The binder covers a patch of helices, short strands and loops on YhcF, a GntR-family DNA-binding transcriptional regulator from Actinomycetes. Arginines and lysines are plentiful on this surface, interspersed with leucines, aromatic rings and polar side chains.

Target sequence: MPRTVHAKGARVILNIDLNSEVPIYQQLRDQIVHAVASGELREGSSLPATRQLGADLGVNFHTVNKAYDLLRREGLLRLNRKTGAVIQRDPASGPPHPAFYPEWEARMGVLLAEAIAHGVEPDQIIERCRDQLGSLRGAEKGRGT

Starting design, a helical minibinder of 73 residues: SEEEIEEEFEFLLNYYDIIEYMLRNARSEAERREYRDFLEELLAHIREHLAKKGPNPKFEELERKAEELLAAN

A model of the two together, with the target as the first chain:
């Protein structure tokens, strides 16, 4: 069920599937990452209080904390003394931390191997990647100039 | 005002909840020290409020919980 979350004049729609085998904290982390990439959340955007978000989503607030901790470890969230949990960076924040690429490329390599093993042609892989990046166009358009 | 005090408390509680989780799940001494530093800053904020605005049972309970968390970590 989609839920709207307010973050400093922006609305972020979270679509948590309680029946999925994907853990809820992973779903939440993935959707916040998507919101940052698409421009719905920007550097300095405040995330909701974890108890309030847990109540809004119908999940235990420790699950929300786990998602926030994953985001912090990945360099996308920090604690701010005045505002709480805030987005650490967005696409306009400059180059990624150097350690980002090795871990990201390892995960990407697994996904590419899976596609190849199922017989997906390389040109189709590239085209599907273009489609996925296109769905994030709002963030690119807002920051590309 | 009473609304501002409630908002301040809710902010501090959220901050405490996050720190507690991260301390319980810290994977290195560097992470533990970082969240201990945040916890000390949180305590300073709570104490400043109590000093300026006077006794408040919610702030006092949070102060005690934060002190216990700091002592345990």
């Amino acid at each position: 069920m989609p839920r709207t979350v307010h973050a400093k004049g922006a609305r972020v729609i979270l679509n948590i599937d309680l029946n999925s085998e994907v853990p809820i904290y992973q779903q939440l982390r993935d959707q916040i990452v998507h919101a940052v990439a698409s421009g719905e959340l920007r550097e300095g955007s405040s995330l909701p209080a974890t108890r309030q978000l847990g109540a809004d989503l119908g999940v235990n607030f420790h699950t929300v904390n786990k998602a926030y901790d994953l985001l912090r470890r990945e360099g996308l969230l920090r604690l701010n003394r005045k505002t709480g949990a805030v987005i650490q960076r967005d696409p306009a924040s400059g180059p990624p931390h150097p350690a980002f690429y090795p871990e990201w490329e390892a995960r990407m390599g697994v996904l590419l191997a899976e596609a190849i093993a199922h017989g997906v042609e390389p040109d189709q892989i590239i085209e599907r990647c273009r489609d996925q990046l296109g769905s994030l166009r709002g963030a690119e358009k807002g920051r590309g100039t | 005002s009473e609304e501002e005090i409630e908002e301040e408390f809710e902010f501090l509680l959220n901050y405490y909840d996050i720190i507690e989780y991260m301390l319980r799940n810290a994977r290195s001494e560097a992470e533990r020290r970082e969240y201990r530093d945040f916890l000390e800053e949180l305590l300073a904020h709570i104490r400043e409020h109590l000093a300026k605005k006077g006794p408040n049972p919610k702030f006092e309970e949070l102060e005690r919980k934060a002190e216990e968390l700091l002592a345990a970590n």

All structures and outcomes here are computed, so each verdict reflects a predicted interface rather than a measured affinity.

In the starting model, the binder's first helix lies across the patch, from Phe11 on the target's Arg81 loop to Asn25 at target Arg73. The second helix adds contacts with target Arg72, Arg73 and Leu79. Every mutation is made in the binder, and each variant is built on and compared with the current lead, the best design so far.

What happens when Asn14 to Phe is introduced in the first helix?

Prediction: The variant is a poorer predicted binder and is set aside. Binder Asn14 rests against target Ala49 and hydrogen-bonds to the backbone of target Thr50. Phenylalanine is bulkier and its ring cannot make that bond, a plausible cause, though the variant has no reliably modelled position in which to check.

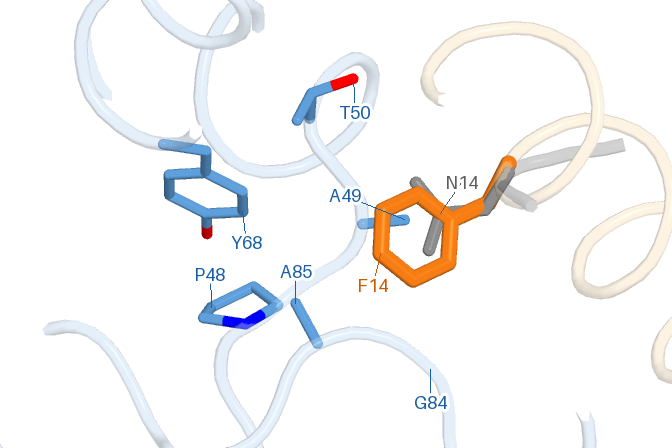
Asn14 to Phe is shown near target Ala49 and Thr50, with the old side chain gray, the new one orange and target residues blue. The close-ups each come from a single predicted structure, whose polar contacts are dashed; the description keeps to bonds found in a majority of the models.

How does Arg24 to Lys, late in the first helix, compare?

Prediction: The modelled interaction is about the same, and the starting design remains the current lead. Binder Arg24 only grazes target His62, and lysine keeps its positive charge, so little may be at stake. The variant's placement on the target is uncertain, however.

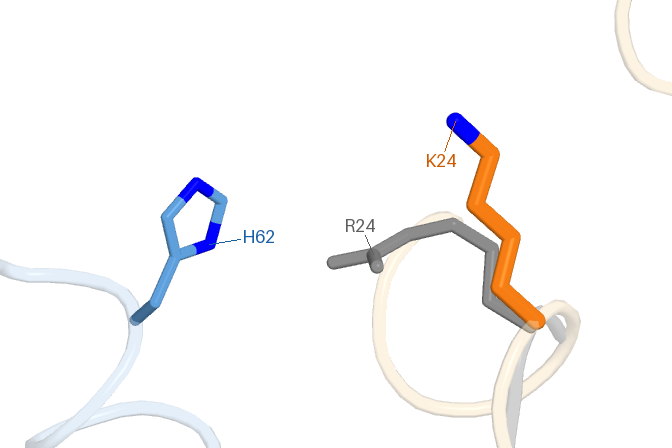
Arg24 to Lys is shown with target His62.

What follows from Glu34 to Asp and Tyr35 to Gln in the second helix?

Prediction: The pair is computed to be unfavorable and is not kept. Binder Glu34 hardly reaches target Arg72, whereas Tyr35 lies against that arginine and hydrogen-bonds to it. Losing the ring may be the greater cost, but the mutations come together and their new contacts cannot be assigned with confidence.

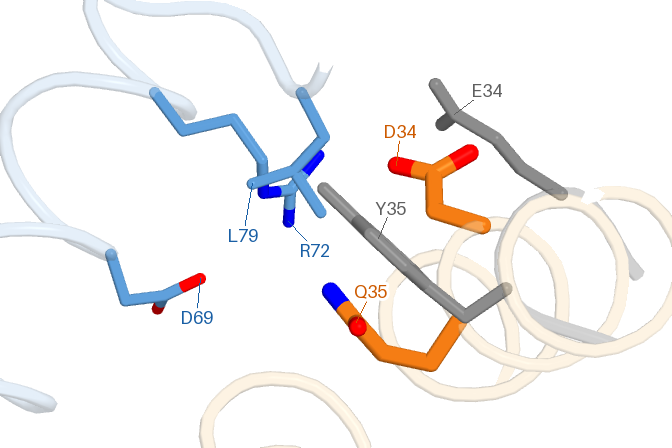
Tyr35 to Gln and Glu34 to Asp appear with target Asp69, Arg72 and Leu79.

What about Leu13 to Val in the first helix, with Glu31 to Lys and Tyr35 to Lys in the second?

Prediction: The modelled interaction gets weaker, leaving the current lead in place. Binder Leu13 only brushes target Arg51, but Glu31 forms salt bridges with target Arg72 and Arg73. Lysines at binder positions 31 and 35 would bring positive charge toward those arginines. Repulsion is a reasonable inference, although no dependable arrangement emerges.

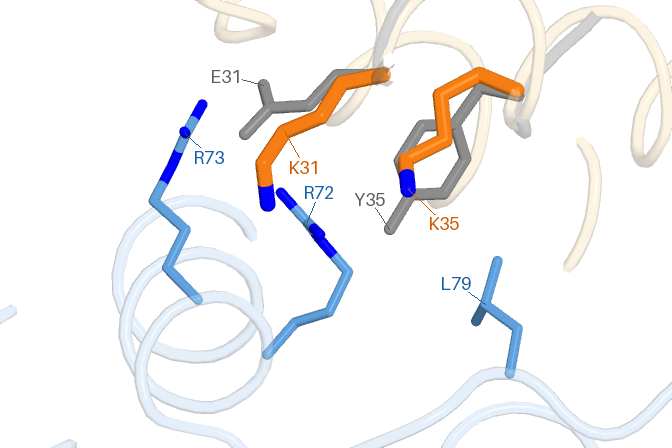
Tyr35 to Lys and Glu31 to Lys are overlaid on the earlier design's pose, with target Arg72, Arg73 and Leu79.

How does Tyr35 to Phe fare on its own?

Prediction: It is computed to be favorable, and this variant becomes the current lead. Removing the hydroxyl ends the hydrogen bond to target Arg72, but the ring stays against the arginine. Elsewhere, binder Ile19 gains contact with target Leu79, and binder Glu41 packs and forms a salt bridge with target Arg81, which binder Phe11 no longer touches. Together with the glutamine and lysine variants, this suggests that the ring is the useful part of residue 35.

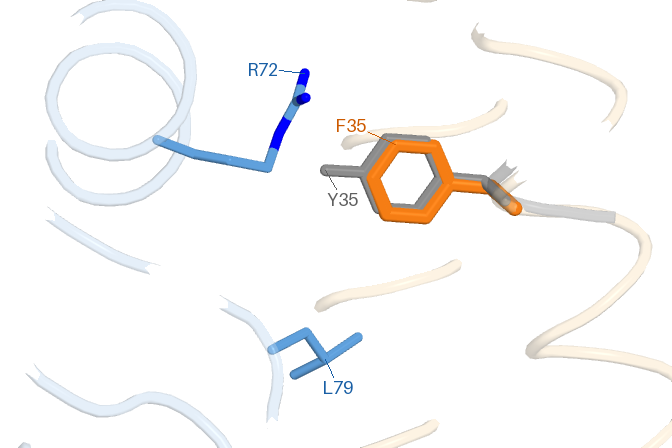
Tyr35 to Phe is shown with target Arg72 and Leu79.

What comes of combining Asp17 to Ile in the first helix, Arg27 to Met in the following loop, and Phe35 to Leu?

Prediction: This is a far poorer predicted binder, and it is dropped. Binder Asp17 lies against target Arg51 and Phe61 and forms a salt bridge with the arginine, which isoleucine cannot do. The variant also gives up the ring on target Arg72 and replaces binder Arg27 beside target Arg73. With no trustworthy placement, the blame cannot be divided.

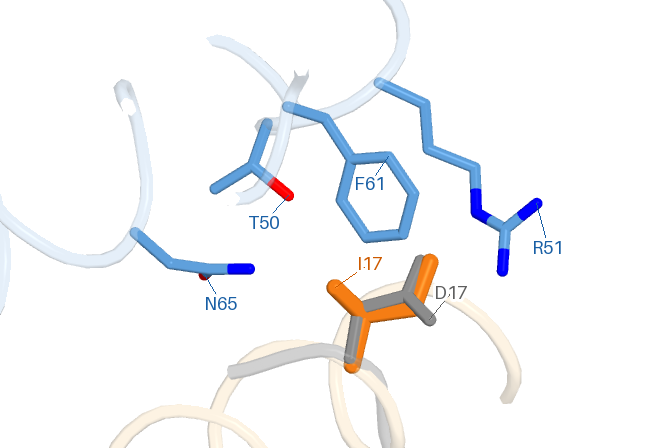
Asp17 to Ile is overlaid on the earlier design's pose, near target Thr50, Arg51 and Phe61.

How does the first helix respond to Asn14 to Tyr, Asp17 to Tyr and Tyr21 to Lys?

Prediction: The modelled interaction gets much weaker, so none is retained. In the current lead, binder Tyr21 spreads over target Asn65, Lys66 and Asp69. That ring is removed, while bulky tyrosines replace the small polar groups that bond to target Thr50 and Arg51. Any of these could hurt, and the new contacts remain unresolved.

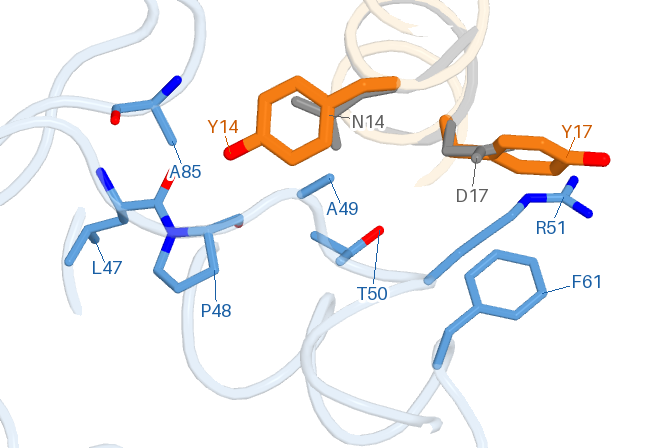
Asn14 to Tyr and Asp17 to Tyr are superimposed on the earlier design's pose, with target Ala49, Thr50, Arg51 and Phe61.

What if the mutations are Asp17 to Ser and Tyr21 to Val?

Prediction: They are computed to be strongly unfavorable and are discarded. The variant finds no convincing fit. Serine is polar but lacks the charge to pair with target Arg51, and valine probably covers less of the target helix around Asn65 than tyrosine does.

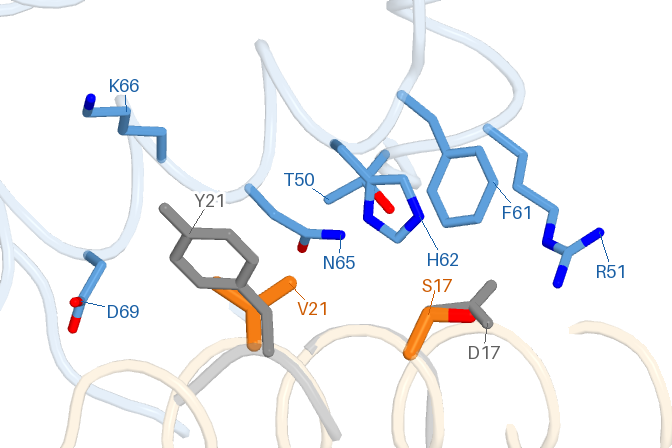
Tyr21 to Val and Asp17 to Ser are laid onto the earlier design's pose, with target Arg51, Phe61, Asn65, Lys66 and Asp69.

Where do Asp17 to Pro and Asn25 to Ser, both in the first helix, leave the design?

Prediction: Predicted binding is much weaker, and the current lead stands. Proline removes the charge facing target Arg51 and tends to disrupt helices, while serine may disturb the backbone hydrogen bond between binder Asn25 and target Arg73. The modelled complex is too uncertain to confirm either. Every variant lacking Asp17 fares far worse, which points to its salt bridge, but none changes that residue alone.

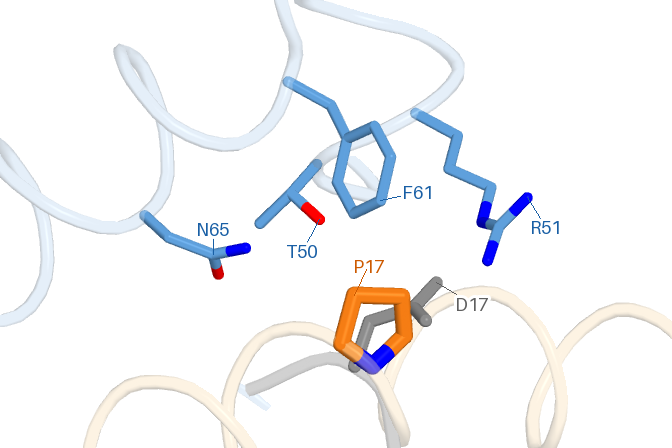
Asp17 to Pro is overlaid on the earlier design's pose, with target Thr50, Arg51 and Phe61.

What is the effect of Met22 to Phe in the first helix and His45 to Asp in the second?

Prediction: The modelled interaction gets stronger, and both mutations join the current lead. Binder Met22 touches target Tyr68, Asp69 and Arg72; phenylalanine keeps these contacts and extends to the hydrophobic target residues Leu77 and Leu79. Binder His45 has no consistent partner, whereas Asp45 forms a salt bridge with target Arg81. Meanwhile, binder Glu41 loses its bridge to that arginine and Ile19 eases off target Leu79. Fuller packing, the new charge pair or both could explain the gain.

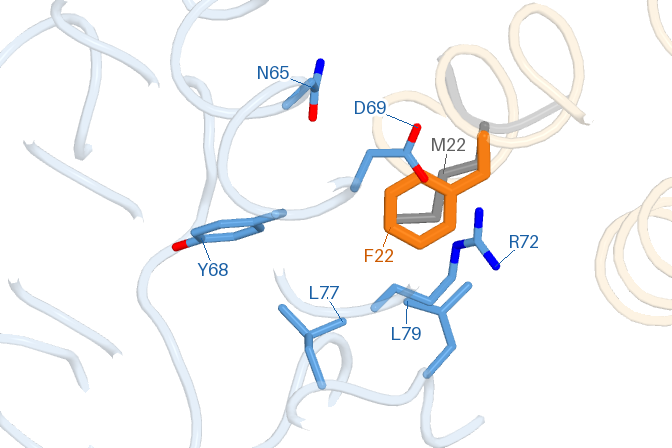
Met22 to Phe is shown among target Tyr68, Asp69, Arg72, Leu77 and Leu79.

How does Ile19 to Leu in the first helix fare alongside Lys58 to Gln and Glu68 to Ala in the third?

Prediction: The variant is a better predicted binder, and all three mutations carry forward. Binder Ile19 only skims target Leu79, while leucine, which branches farther from the backbone, settles against it. Binder positions 58 and 68 make no lasting target contact before or after. The added packing is the visible explanation, though it is not tested separately.

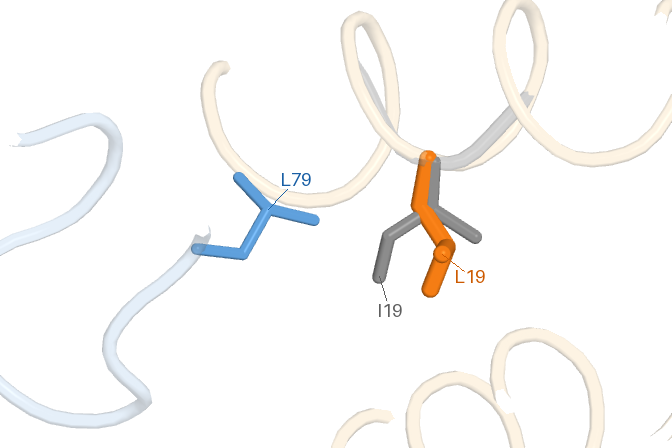
Ile19 to Leu is shown beside target Leu79.

What do Leu13 to Phe, Ile18 to Leu and Phe22 to Tyr do together in the first helix?

Prediction: They yield a much poorer predicted binder and are left behind. In the current lead, binder Leu13 meets target Arg51, and binder Ile18 meets target Thr50 and Leu79. Reshaping residue 18 could spoil that fit, and Tyr22 could push a polar hydroxyl toward the target's leucines. Both ideas are tentative, since the variant cannot be placed reliably.

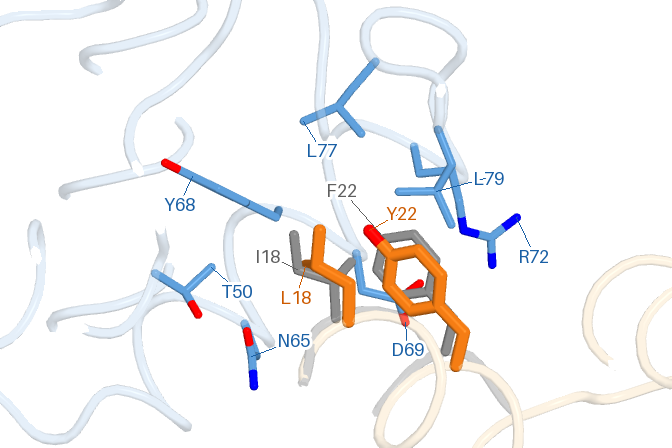
Phe22 to Tyr and Ile18 to Leu appear with target Thr50, Tyr68, Leu77 and Leu79.

What does Glu41 to Lys, in the second helix, do by itself?

Prediction: It is computed to be highly unfavorable, so Glu41 stays. In the current lead this glutamate makes only glancing contact with target Arg81, and the lysine finds no stable partner. Direct contacts do not explain so large a drop. Reversing a charge near a positive target surface may be responsible, because electrostatic forces act beyond touching distance.

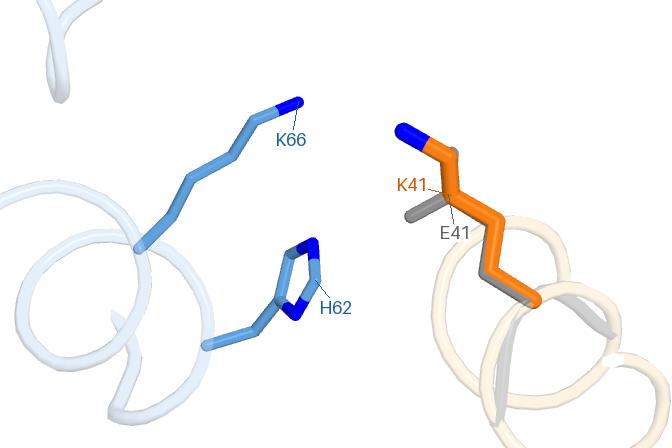
Glu41 to Lys is shown with the old binder laid onto the new pose, along with target His62 and Lys66.

What results from Arg27 to Gln in the loop, Phe38 to Leu in the second helix and Lys65 to Ala in the third?

Prediction: Predicted binding is essentially unchanged, and the variant is not adopted. Binder Gln27 still lies against target Arg73, now without a like charge, and Ala65 removes a positive charge near target Arg51. Binder Glu41 regains its salt bridge with target Arg81, but Leu38 scarcely reaches target Leu79, where Phe38 rests. Gains and losses may cancel, or each may be small.

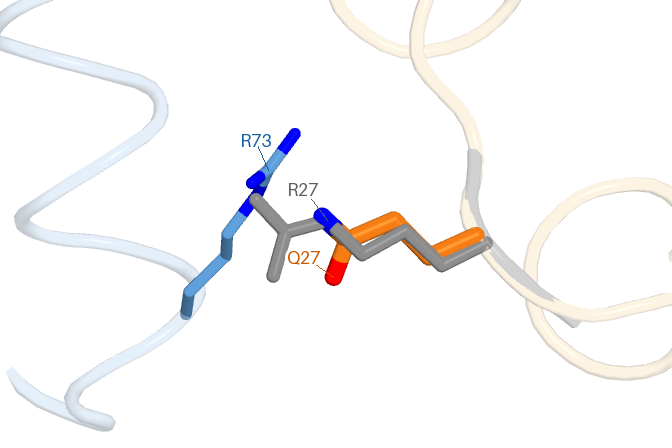
Arg27 to Gln is shown beside target Arg73.

How do Leu13 to Phe and Tyr21 to Phe in the first helix compare with the current lead?

Prediction: The modelled interaction gets weaker, and neither is kept. Binder Phe13 still meets target Arg51, and Phe21 still covers target Asn65, Lys66 and Asp69. Binder Asn14 even gains a hydrogen bond to target Thr50, and binder Lys65 is no longer close to target Arg51. These contacts do not account for the decline, which could stem from either mutation.

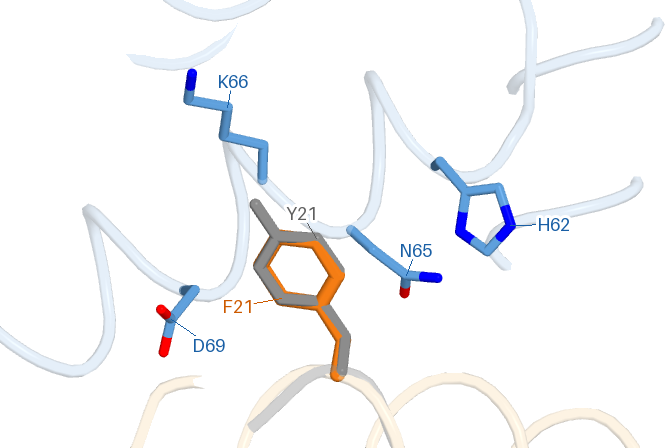
Tyr21 to Phe appears with target His62, Asn65, Lys66 and Asp69.

What happens with Phe11 to Ala and Leu12 to Ala in the first helix, plus Arg27 to Gln in the loop?

Prediction: The combination is computed to be favorable and becomes the current lead. Binder Phe11 lies along target Arg81 through Gly84, whereas Ala11 just brushes target Lys82; binder position 12 has no regular contact either way. Gln27 replaces a like-charge encounter with a hydrogen bond to target Arg73. Binder Tyr15 gains packing on target Asn80, and binder Glu31 and Glu41 gain salt bridges with target Arg73 and Arg81, respectively, while binder Phe38 leaves target Leu79. A smaller residue 11 may let its neighbors settle, but no mutation can be credited alone, especially as Gln27 also appears in a neutral variant.

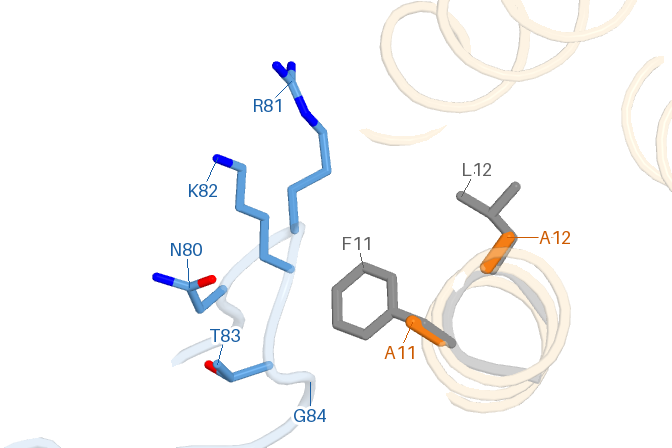
Phe11 to Ala and Leu12 to Ala are shown with target Asn80 through Gly84.

This last variant is the best overall, a far better predicted binder than the start, with a confidently modelled interface. It carries Phe11 to Ala, Leu12 to Ala, Ile19 to Leu, Met22 to Phe, Arg27 to Gln, Tyr35 to Phe, His45 to Asp, Lys58 to Gln and Glu68 to Ala.

Final sequence: SEEEIEEEFEAALNYYDILEYFLRNAQSEAERREFRDFLEELLADIREHLAKKGPNPQFEELERKAEALLAAN

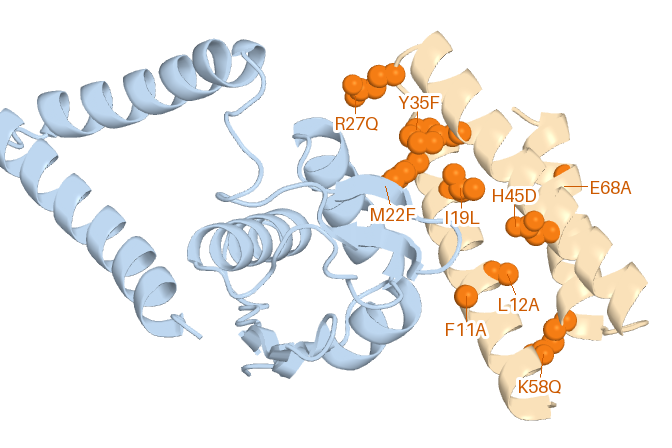
The whole final complex is shown with the target pale blue, the binder pale orange and side chains that differ from the start as orange spheres.

For this target, the predictions favor a hydrophobic center bordered by acidic and polar groups. Binder Tyr15, Ile18, Leu19 and Phe22 gather around target Leu79, while Phe35 lays a plain aromatic ring on target Arg72 and Tyr21 covers the helix around target Asn65. Acidic binder residues answer the arginines: Asp17 pairs with target Arg51, Glu31 with target Arg72 and Arg73, and Glu41 and Asp45 with target Arg81. Neutral amides at binder positions 14 and 27 supply hydrogen bonds, and position 11 can be small.

The predictions most directly disfavor a bulky ring at binder position 14 and a positive charge at 41. Variants with several mutations also argue against replacing Asp17 or Tyr21, putting lysine at 31, removing the ring at 35, or combining Phe13 with Leu18 and Tyr22. Above all, they favor keeping the nonpolar center closely fitted and the binder's negative charges facing the target's arginines.